The surface this binder covers on tyrosine–tRNA ligase from Triticinae is a largely hydrophobic patch of helices, bordered by loops that carry charged and aromatic side chains. The binder is a 68-residue miniprotein built from helices and strands.

Target sequence: GRSSMAAWMGVEERAETLRSTAEELVGEDELLPLLHGNPSPVCLDSFEPSVSGRVNIWQGVGKVINVNKMVRAGCRVKMLIADQRTGLDSSEIRAAGRHAIEVWKALGMSSDGVEFLWCSEETSRRAHEYWPLVMGISRNHRVGWLASLHADPENVKCNQLLEPIMKCADILFLEADICQMGVDRREVSMMARGYCTHIGSENKPIFLLHRILYSFS

Starting binder: MIKITIEDEEEYELFEDLFNSPEFLEIIKRYKKVELVPSDDGNSMSLLFYNEDGDIELEITINKFKKR

Folding the sequences together gives this model.
Amino acid sequence: GRSSMAAWMGVEERAETLRSTAEELVGEDELLPLLHGNPSPVCLDSFEPSVSGRVNIWQGVGKVINVNKMVRAGCRVKMLIADQRTGLDSSEIRAAGRHAIEVWKALGMSSDGVEFLWCSEETSRRAHEYWPLVMGISRNHRVGWLASLHADPENVKCNQLLEPIMKCADILFLEADICQMGVDRREVSMMARGYCTHIGSENKPIFLLHRILYSFS
Amino acid sequence: MIKITIEDEEEYELFEDLFNSPEFLEIIKRYKKVELVPSDDGNSMSLLFYNEDGDIELEITINKFKKR
């Protein structure tokens, strides 16, 4: 199992395994120091359910492969179901999230190494911590810059301005040491790391940025 | 039953990379049998993953798509 295999893997092999999940790393220089100091870092990954309920090949197979590599490298993976960001009927989104979990189980996603979290539940349970964090991050970023993260900055809606802020908040809120994201989110990763520096946090998350399916998004 | 559908060439190229990885072999090993089956109309191919009871638990379908 994961626990016995992780005890064998040296820091260099753990790093190589993590690098193999990503097309690009943000904070790569810090990876070996993190692994030397932490045998079981927290790795955050997230999934945004769609109205179709469809899980594409990366969201299913690719994600399971990468997450299982992270577990083998010693990570405690938090899989965050981003059920609050769609503005859709919560029963549909909840069903889509449950479906994705069943897909991952069928494909062999580690049960011992992965904790499934629902964004709606975590932010409600710890609202007194979450919302001040969102407000702090929002205070330190300009509207024009946030809009520029989207394909059509002139037609950005308010929820789209909040989306990168809330993604940054999730990373800090869940105390991620390492985050998996699509390579299209590079600027959000730098935003999160920059904010950690701003507040004097000792640890900045390292980002494993995977290739994306442009035709799907 | 769990279904994943590959709809376009970009998705197929990614699947091909994943399929050829040693990690995908670990997915295959979870099942009693994995079978590649064409559709009757020739417009798709499916990988069918059978559990110990002989039921199909997972299907990965590759739809015919326009190649450039």

All structures and effects on binding described here are computed predictions, and none was measured in a laboratory. Each mutant is made from and compared with the template, the best design so far. Mutations are always in the binder.

## Mutant 1

Problem: I6 in strand 1 rests on target I57. In helix 2, E23 lies against target I65 and K69, and F24 against V61. What do I6R, E23K and F24V do together?

Solution: They are expected to reduce affinity greatly, and the starting design remains the template. No reliable binding position emerges. A charge beside hydrophobic target I57 may be costly, but the three effects cannot be separated.

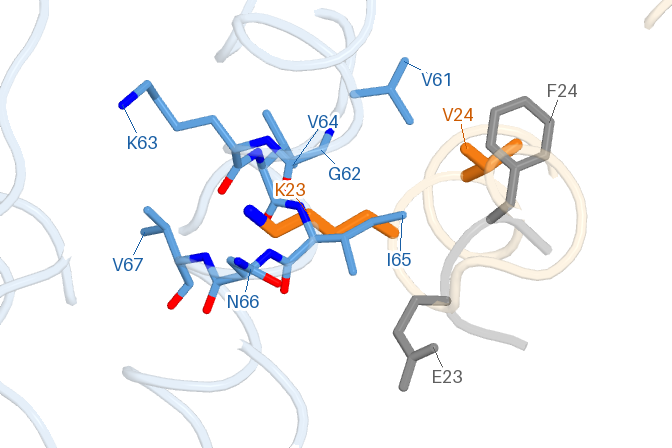
E23K and F24V are overlaid on the template's pose near target V61 and I65, with old side chains gray, new ones orange and target residues blue. Throughout, dashed lines are the polar contacts of just the one model drawn; the text follows the consensus of the predictions, so the two can differ.

## Mutant 2

Problem: Loop residue Y31 hydrogen-bonds to the backbone of target A106. How does Y31A fare?

Solution: This mutation alone is expected to reduce affinity sharply and is discarded. The binder can no longer be placed with confidence, perhaps because the large ring supports this edge of the interface.

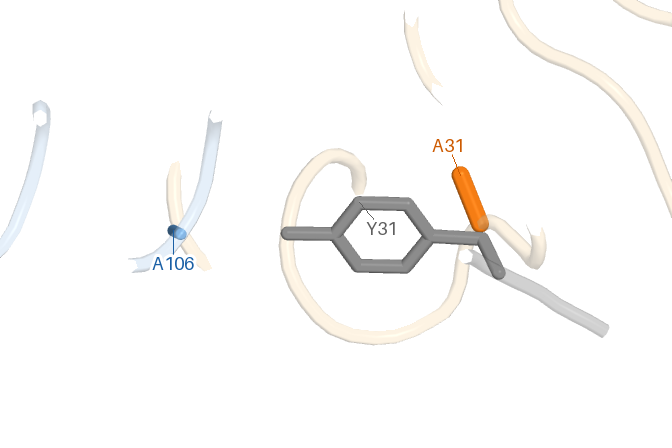
Y31A is shown beside target A106.

## Mutant 3

Problem: I2 in strand 1 contacts target E102 and V103, and loop residue E7 grazes R54. E10 in helix 1 lies along target L213 and Y214 and hydrogen-bonds to Y214 and S215, while R30 in helix 2 bonds to the K105 backbone and touches G108. What follows from I2K, E7S, E10D and R30L?

Solution: A large reduction in affinity is expected, so the template stays. The pose is uncertain. Charging position 2 or removing the hydrogen-bonding side chain at 30 could contribute.

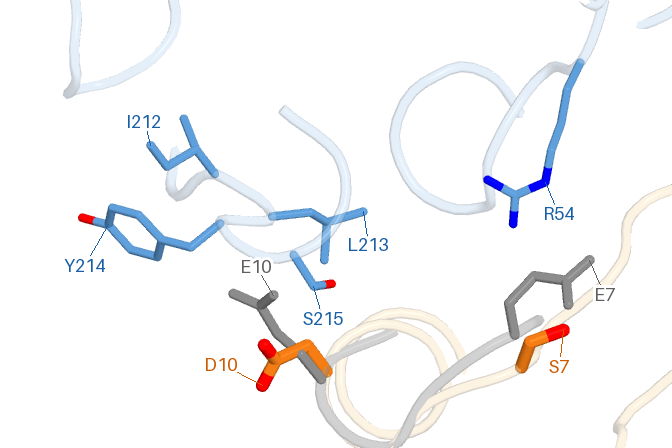
E10D and E7S are overlaid on the template's pose near target R54, Y214 and S215.

## Mutant 4

Problem: T5 in strand 1 hydrogen-bonds through its backbone to target R54. What does T5I change?

Solution: Affinity is expected to stay about the same, and the template is kept. The bond survives, as it needs no particular side chain, although binder E11 loses its salt bridge to target R54.

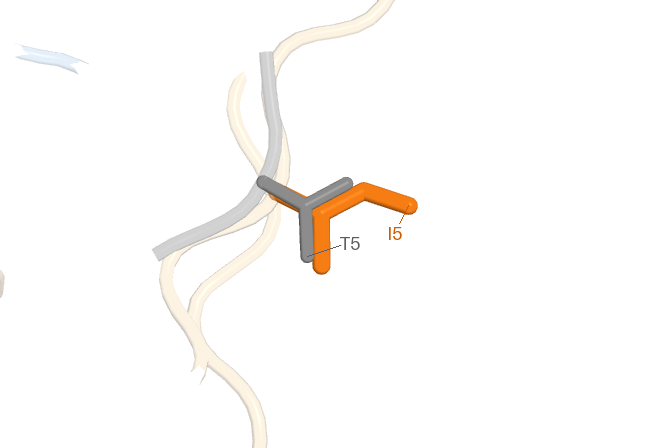
T5I is shown in close-up.

## Mutant 5

Problem: I60 in strand 4 lightly brushes target I57 and V61. What happens with I60S?

Solution: It is expected to reduce affinity severely and is dropped. No dependable pose remains. Such light contacts hardly explain the loss, so isoleucine may instead support the binder's hydrophobic core.

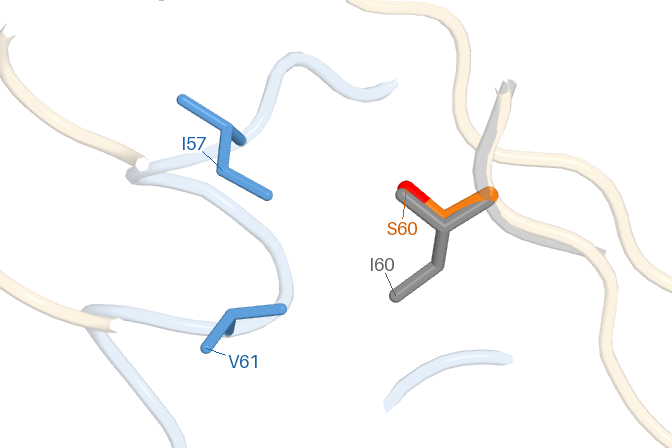
I60S is shown near target I57 and V61.

## Mutant 6

Problem: R30 hydrogen-bonds to the backbone of target K105 and rests against G108. What is the effect of R30K?

Solution: Lysine is expected to reduce affinity, so arginine stays. K30 still touches target G108 but loses the hydrogen bond, suggesting that arginine's reach and guanidinium group matter beyond its charge.

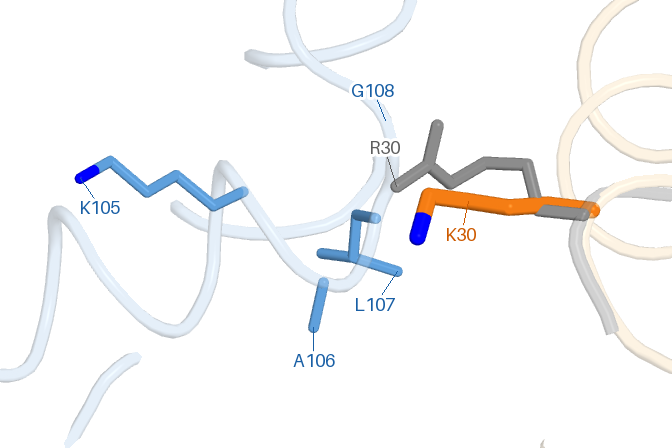
R30K is shown beside target K105 through G108.

## Mutant 7

Problem: Binder T5 and Y31 hydrogen-bond to target R54 and A106, while F24 and I27 in helix 2 meet target V61 and L107. How do T5K, F24Y, I27L and Y31A fare?

Solution: The set is expected to reduce affinity greatly and is rejected. The binder finds no convincing position. Y31A was damaging alone and may suffice to explain this.

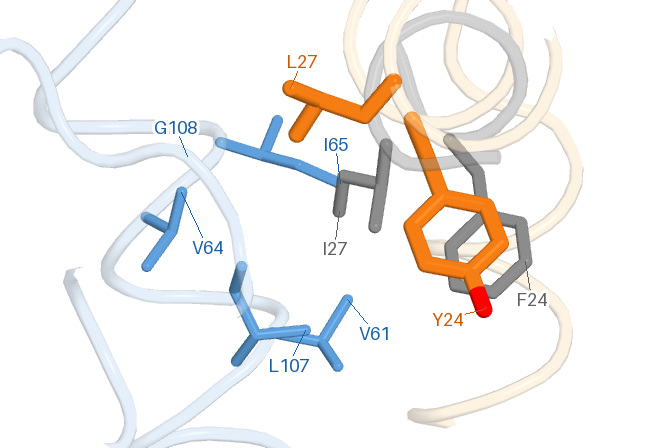
I27L and F24Y are overlaid on the template's pose near target V61, I65 and L107.

## Mutant 8

Problem: The ring of F24 sits against target V61. What does F24I do?

Solution: It is expected to enhance affinity, and this mutant becomes the template. I24 only skims target V61 and I65, but binder F19 now reaches V61, and R30 gains contact with target L107 and a hydrogen bond to the A106 backbone. Binder I2, I6 and L58 lose contact with target E102, I57 and L107, respectively. The smaller side chain may let its neighbours settle more favorably.

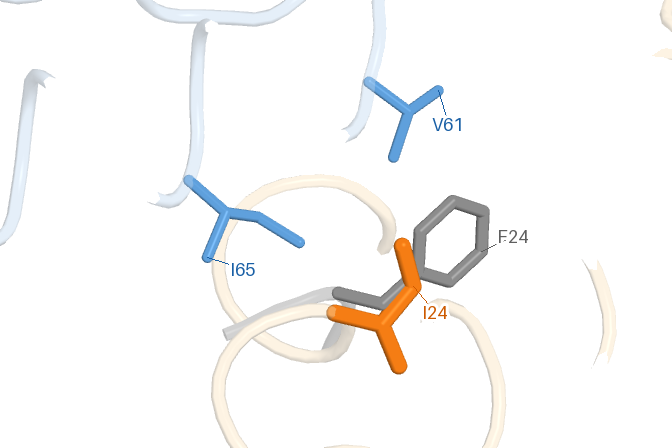
F24I is shown beside target V61 and I65.

## Mutant 9

Problem: T5 now just grazes target R54. E10 lies along target L213 and Y214, hydrogen-bonding to Y214 and S215, and Y31 bonds to the target A106 backbone. What comes of T5Y, E10D and Y31F?

Solution: Together they are expected to enhance affinity, and all three enter the template. Y5 leans on target R54, D10 retains only the bond to the Y214 backbone, and F31 brushes A106. Binder I60 loosens from target I57. The new ring against R54 may outweigh the lost hydrogen bonds, though no mutation is isolated. The hydroxyl at 31 appears dispensable.

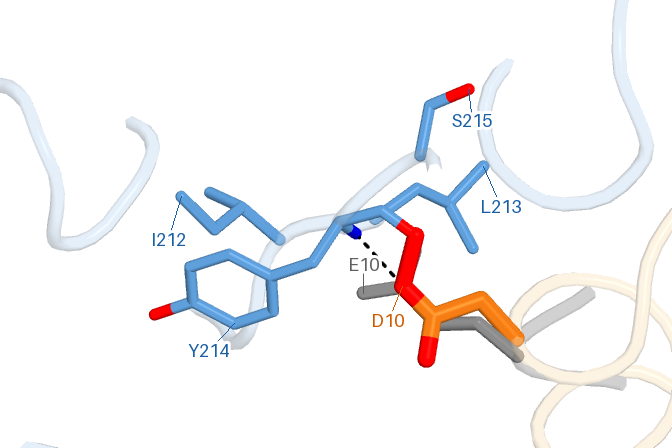
E10D is shown beside target L213, Y214 and S215.

## Mutant 10

Problem: I24 makes only glancing contact with target V61 and I65. What does I24F do in this template?

Solution: Restoring phenylalanine is expected to reduce affinity greatly, so I24 stays. The ring regains target V61 and binder L58 regains L107, but binder F19 loses V61. This supports the inference that a ring at 24 keeps its neighbours from their better arrangement.

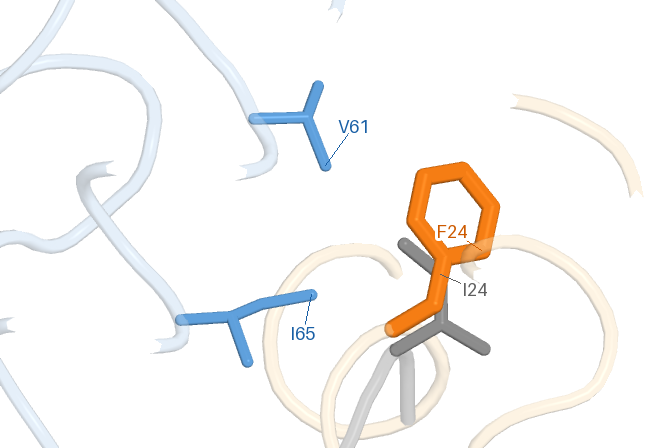
I24F is shown beside target V61 and I65.

## Mutant 11

Problem: Loop residue D8 skims target S215 and F216. In helix 1, E11 touches target L213, and L14 nestles among I57, W58, R211 and L213. How do D8T, E11Q and L14Y fare?

Solution: They are expected to reduce affinity, leaving the template unchanged. T8 and Q11 hydrogen-bond to the target Y214 backbone, T8 meets S215 and F216, and Y14 keeps leucine's partners. Binder E26 gains polar links to target N68 and R72. However, binder L18 loses target G62, F19 loses V61, and R30 loses its bond to K105. The bulkier tyrosine may shift the binder.

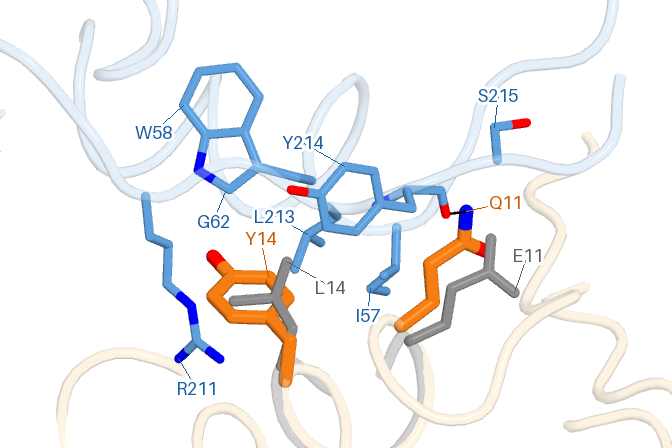
L14Y and E11Q are shown near target I57, W58, R211, L213 and Y214.

## Mutant 12

Problem: D10 bonds to the target Y214 backbone, and L18 in helix 1 covers target V61 and G62. I24 brushes target V61 and I65, and F31 brushes A106. What results from D10E, L18E, I24Y and F31A?

Solution: The combination is expected to reduce affinity steeply and is set aside. Its placement is unresolved. Likely causes include burying a charge at 18, adding a ring at 24 and removing one at 31.

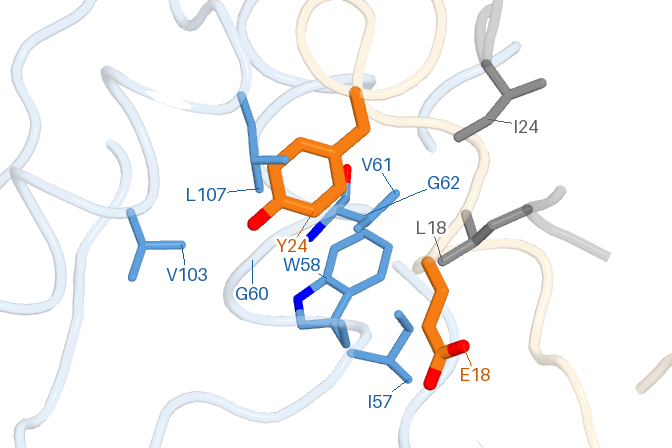
L18E and I24Y are overlaid on the template's pose near target W58, V61 and G62.

## Mutant 13

Problem: Y5 touches target R54 and E11 touches target L213, while E35 in strand 2 and M45 in strand 3 have no lasting target contact. What do Y5T, E11G, E35K and M45L do?

Solution: Greatly reduced affinity is expected, and the template stands. The binder adopts another pose, with L45 on target V61 and no stable contact from T5, G11 or K35. Glycine may weaken helix 1, although its effect is not isolated.

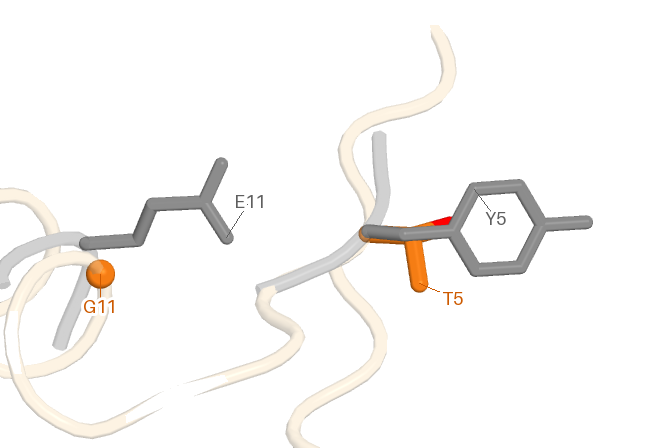
E11G and Y5T are shown with the template overlaid on the mutant's pose.

## Mutant 14

Problem: I2 meets target V103, and L14 sits among target I57, W58, R211 and L213. R30 bonds to the backbone of target K105 and A106 and touches L107 and G108. What follows from I2E, L14N and R30K?

Solution: These mutations are expected to reduce affinity markedly and are not kept. No trustworthy pose results. Making two hydrophobic positions polar probably compounds the cost of R30K.

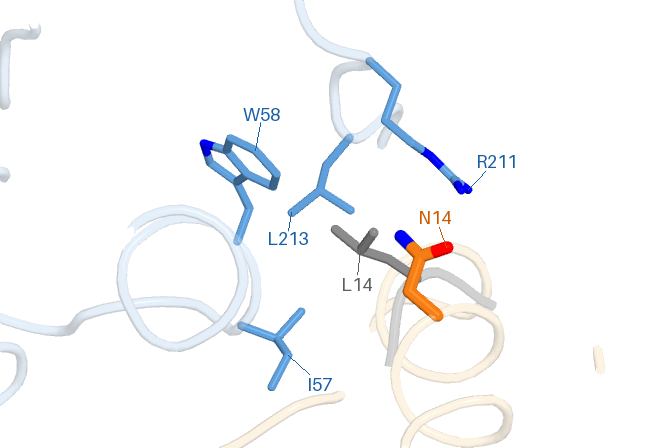
L14N is overlaid on the template's pose among target I57, W58, R211 and L213.

## Mutant 15

Problem: I4 in strand 1 contacts target I57, L18 covers target V61 and G62, and E57 in strand 4 grazes target A106. How do I4L, L18F and E57F fare?

Solution: They are expected to reduce affinity greatly, so the template holds. L4 shifts to target V55, F57 rests on A106, and F18 spreads across I57, W58, V61, G62 and I65. Binder E13 and E23 gain salt bridges to target R211 and R72. The added contacts do not explain the loss, though crowding at 18 is possible.

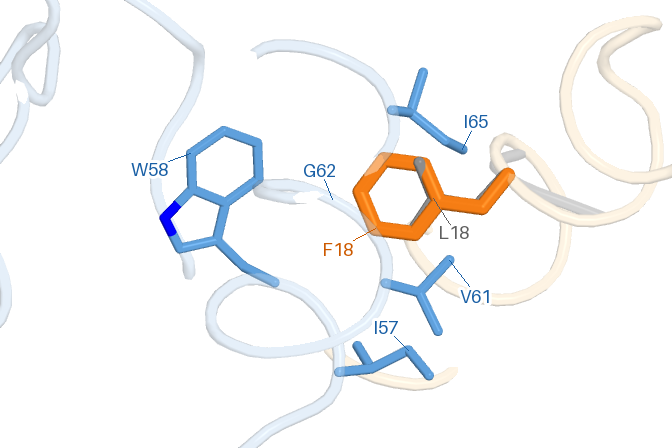
L18F is shown among target I57, W58, V61, G62 and I65.

## Mutant 16

Problem: L18 lies over target V61 and G62. What does L18V do alone?

Solution: Even this conservative change is expected to reduce affinity sharply, and leucine stays. The pose becomes uncertain. Valine is shorter and less suited to a helix, and may fail to fill the space over the target's glycine.

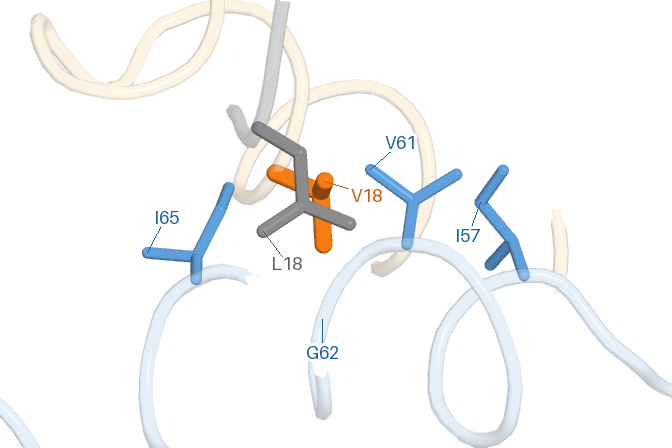
L18V is shown near target V61 and G62.

## Mutant 17

Problem: L14 contacts target I57, W58, R211 and L213, I27 meets target I65 and L107, and I60 skims target I57. What comes of L14N, I27K and I60F?

Solution: The trio is expected to reduce affinity severely and is discarded. No clear binding mode appears. Polar side chains at 14 and 27 probably suit their hydrophobic surroundings poorly, while the part played by F60 is unknown.

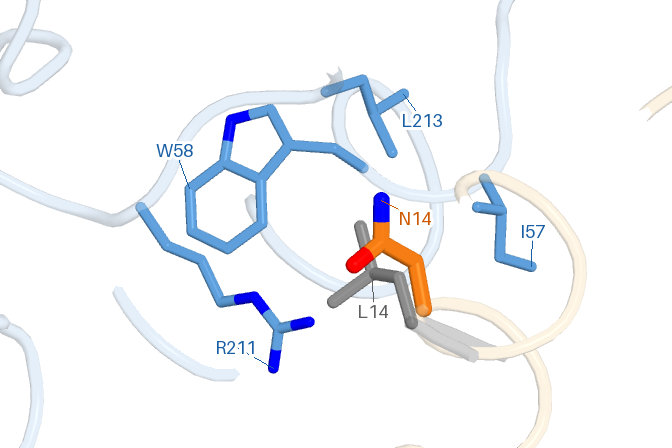
L14N is overlaid on the template's pose beside target I57, W58, R211 and L213.

## Mutant 18

Problem: D8 grazes target S215 and F216, and E11 touches target L213. M45 has no persistent target contact, and L58 in strand 4 brushes target L107. What do D8T, E11Q, M45D and L58V do?

Solution: They are expected to enhance affinity, and all four join the template. T8 rests on target F216, Q11 keeps L213, V58 still only brushes L107, and D45 makes no steady contact. Binder I27 gains target V64. Closer packing may help, but no single mutation can be credited. Since mutant 11 also carries D8T and E11Q, L14Y becomes the likelier cause of that loss.

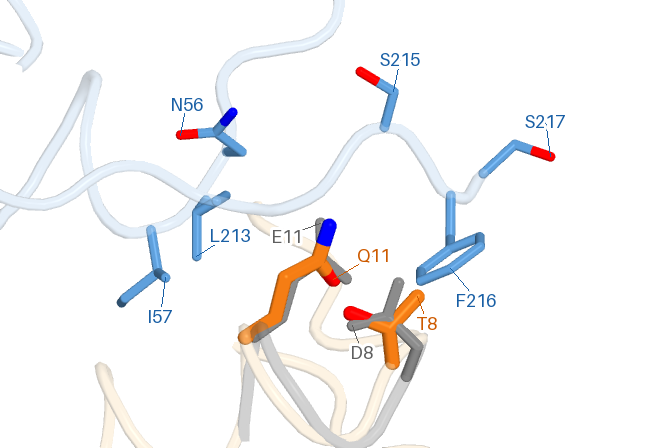
E11Q and D8T are shown near target I57, L213, S215 and F216.

## What the predictions favor

Mutant 18 is the best design overall, with predicted affinity far above that of the start. It carries T5Y, D8T, E10D, E11Q, F24I, Y31F, M45D and L58V.

Final binder: MIKIYIETEDQYELFEDLFNSPEILEIIKRFKKVELVPSDDGNSDSLLFYNEDGDIEVEITINKFKKR

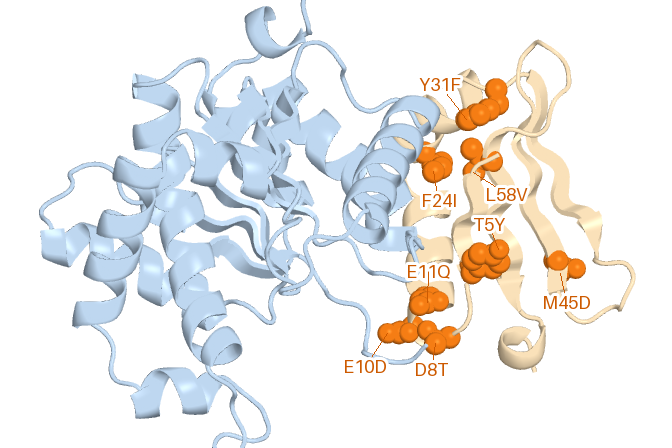
The final complex shows the target in pale blue and the binder in pale orange, with side chains that differ from the start as orange spheres.

The predictions favor a closely fitted hydrophobic centre. Binder I4, L14 and F15 gather around target I57, L18 covers V61 and G62, I27 meets V64, I65 and L107, and I2 touches V103. Size matters, with leucine preferred at 18 and probably at 14, and isoleucine over phenylalanine at 24.

At the rim, they favor arginine at 30 for bonding to the backbone of target K105 and A106. The best design also has salt bridges from E7 and D17 to target R54 and R211, and a hydrogen bond from D10 to the Y214 backbone. Its Y5, T8 and Q11 lie against target R54, F216 and L213, though their individual worth is unresolved.

The models argue against polar or charged residues in the hydrophobic centre, lysine at 30, and extra bulk that merely adds contacts. They also favor keeping an aromatic ring at 31 and isoleucine at 60, however lightly these touch the target.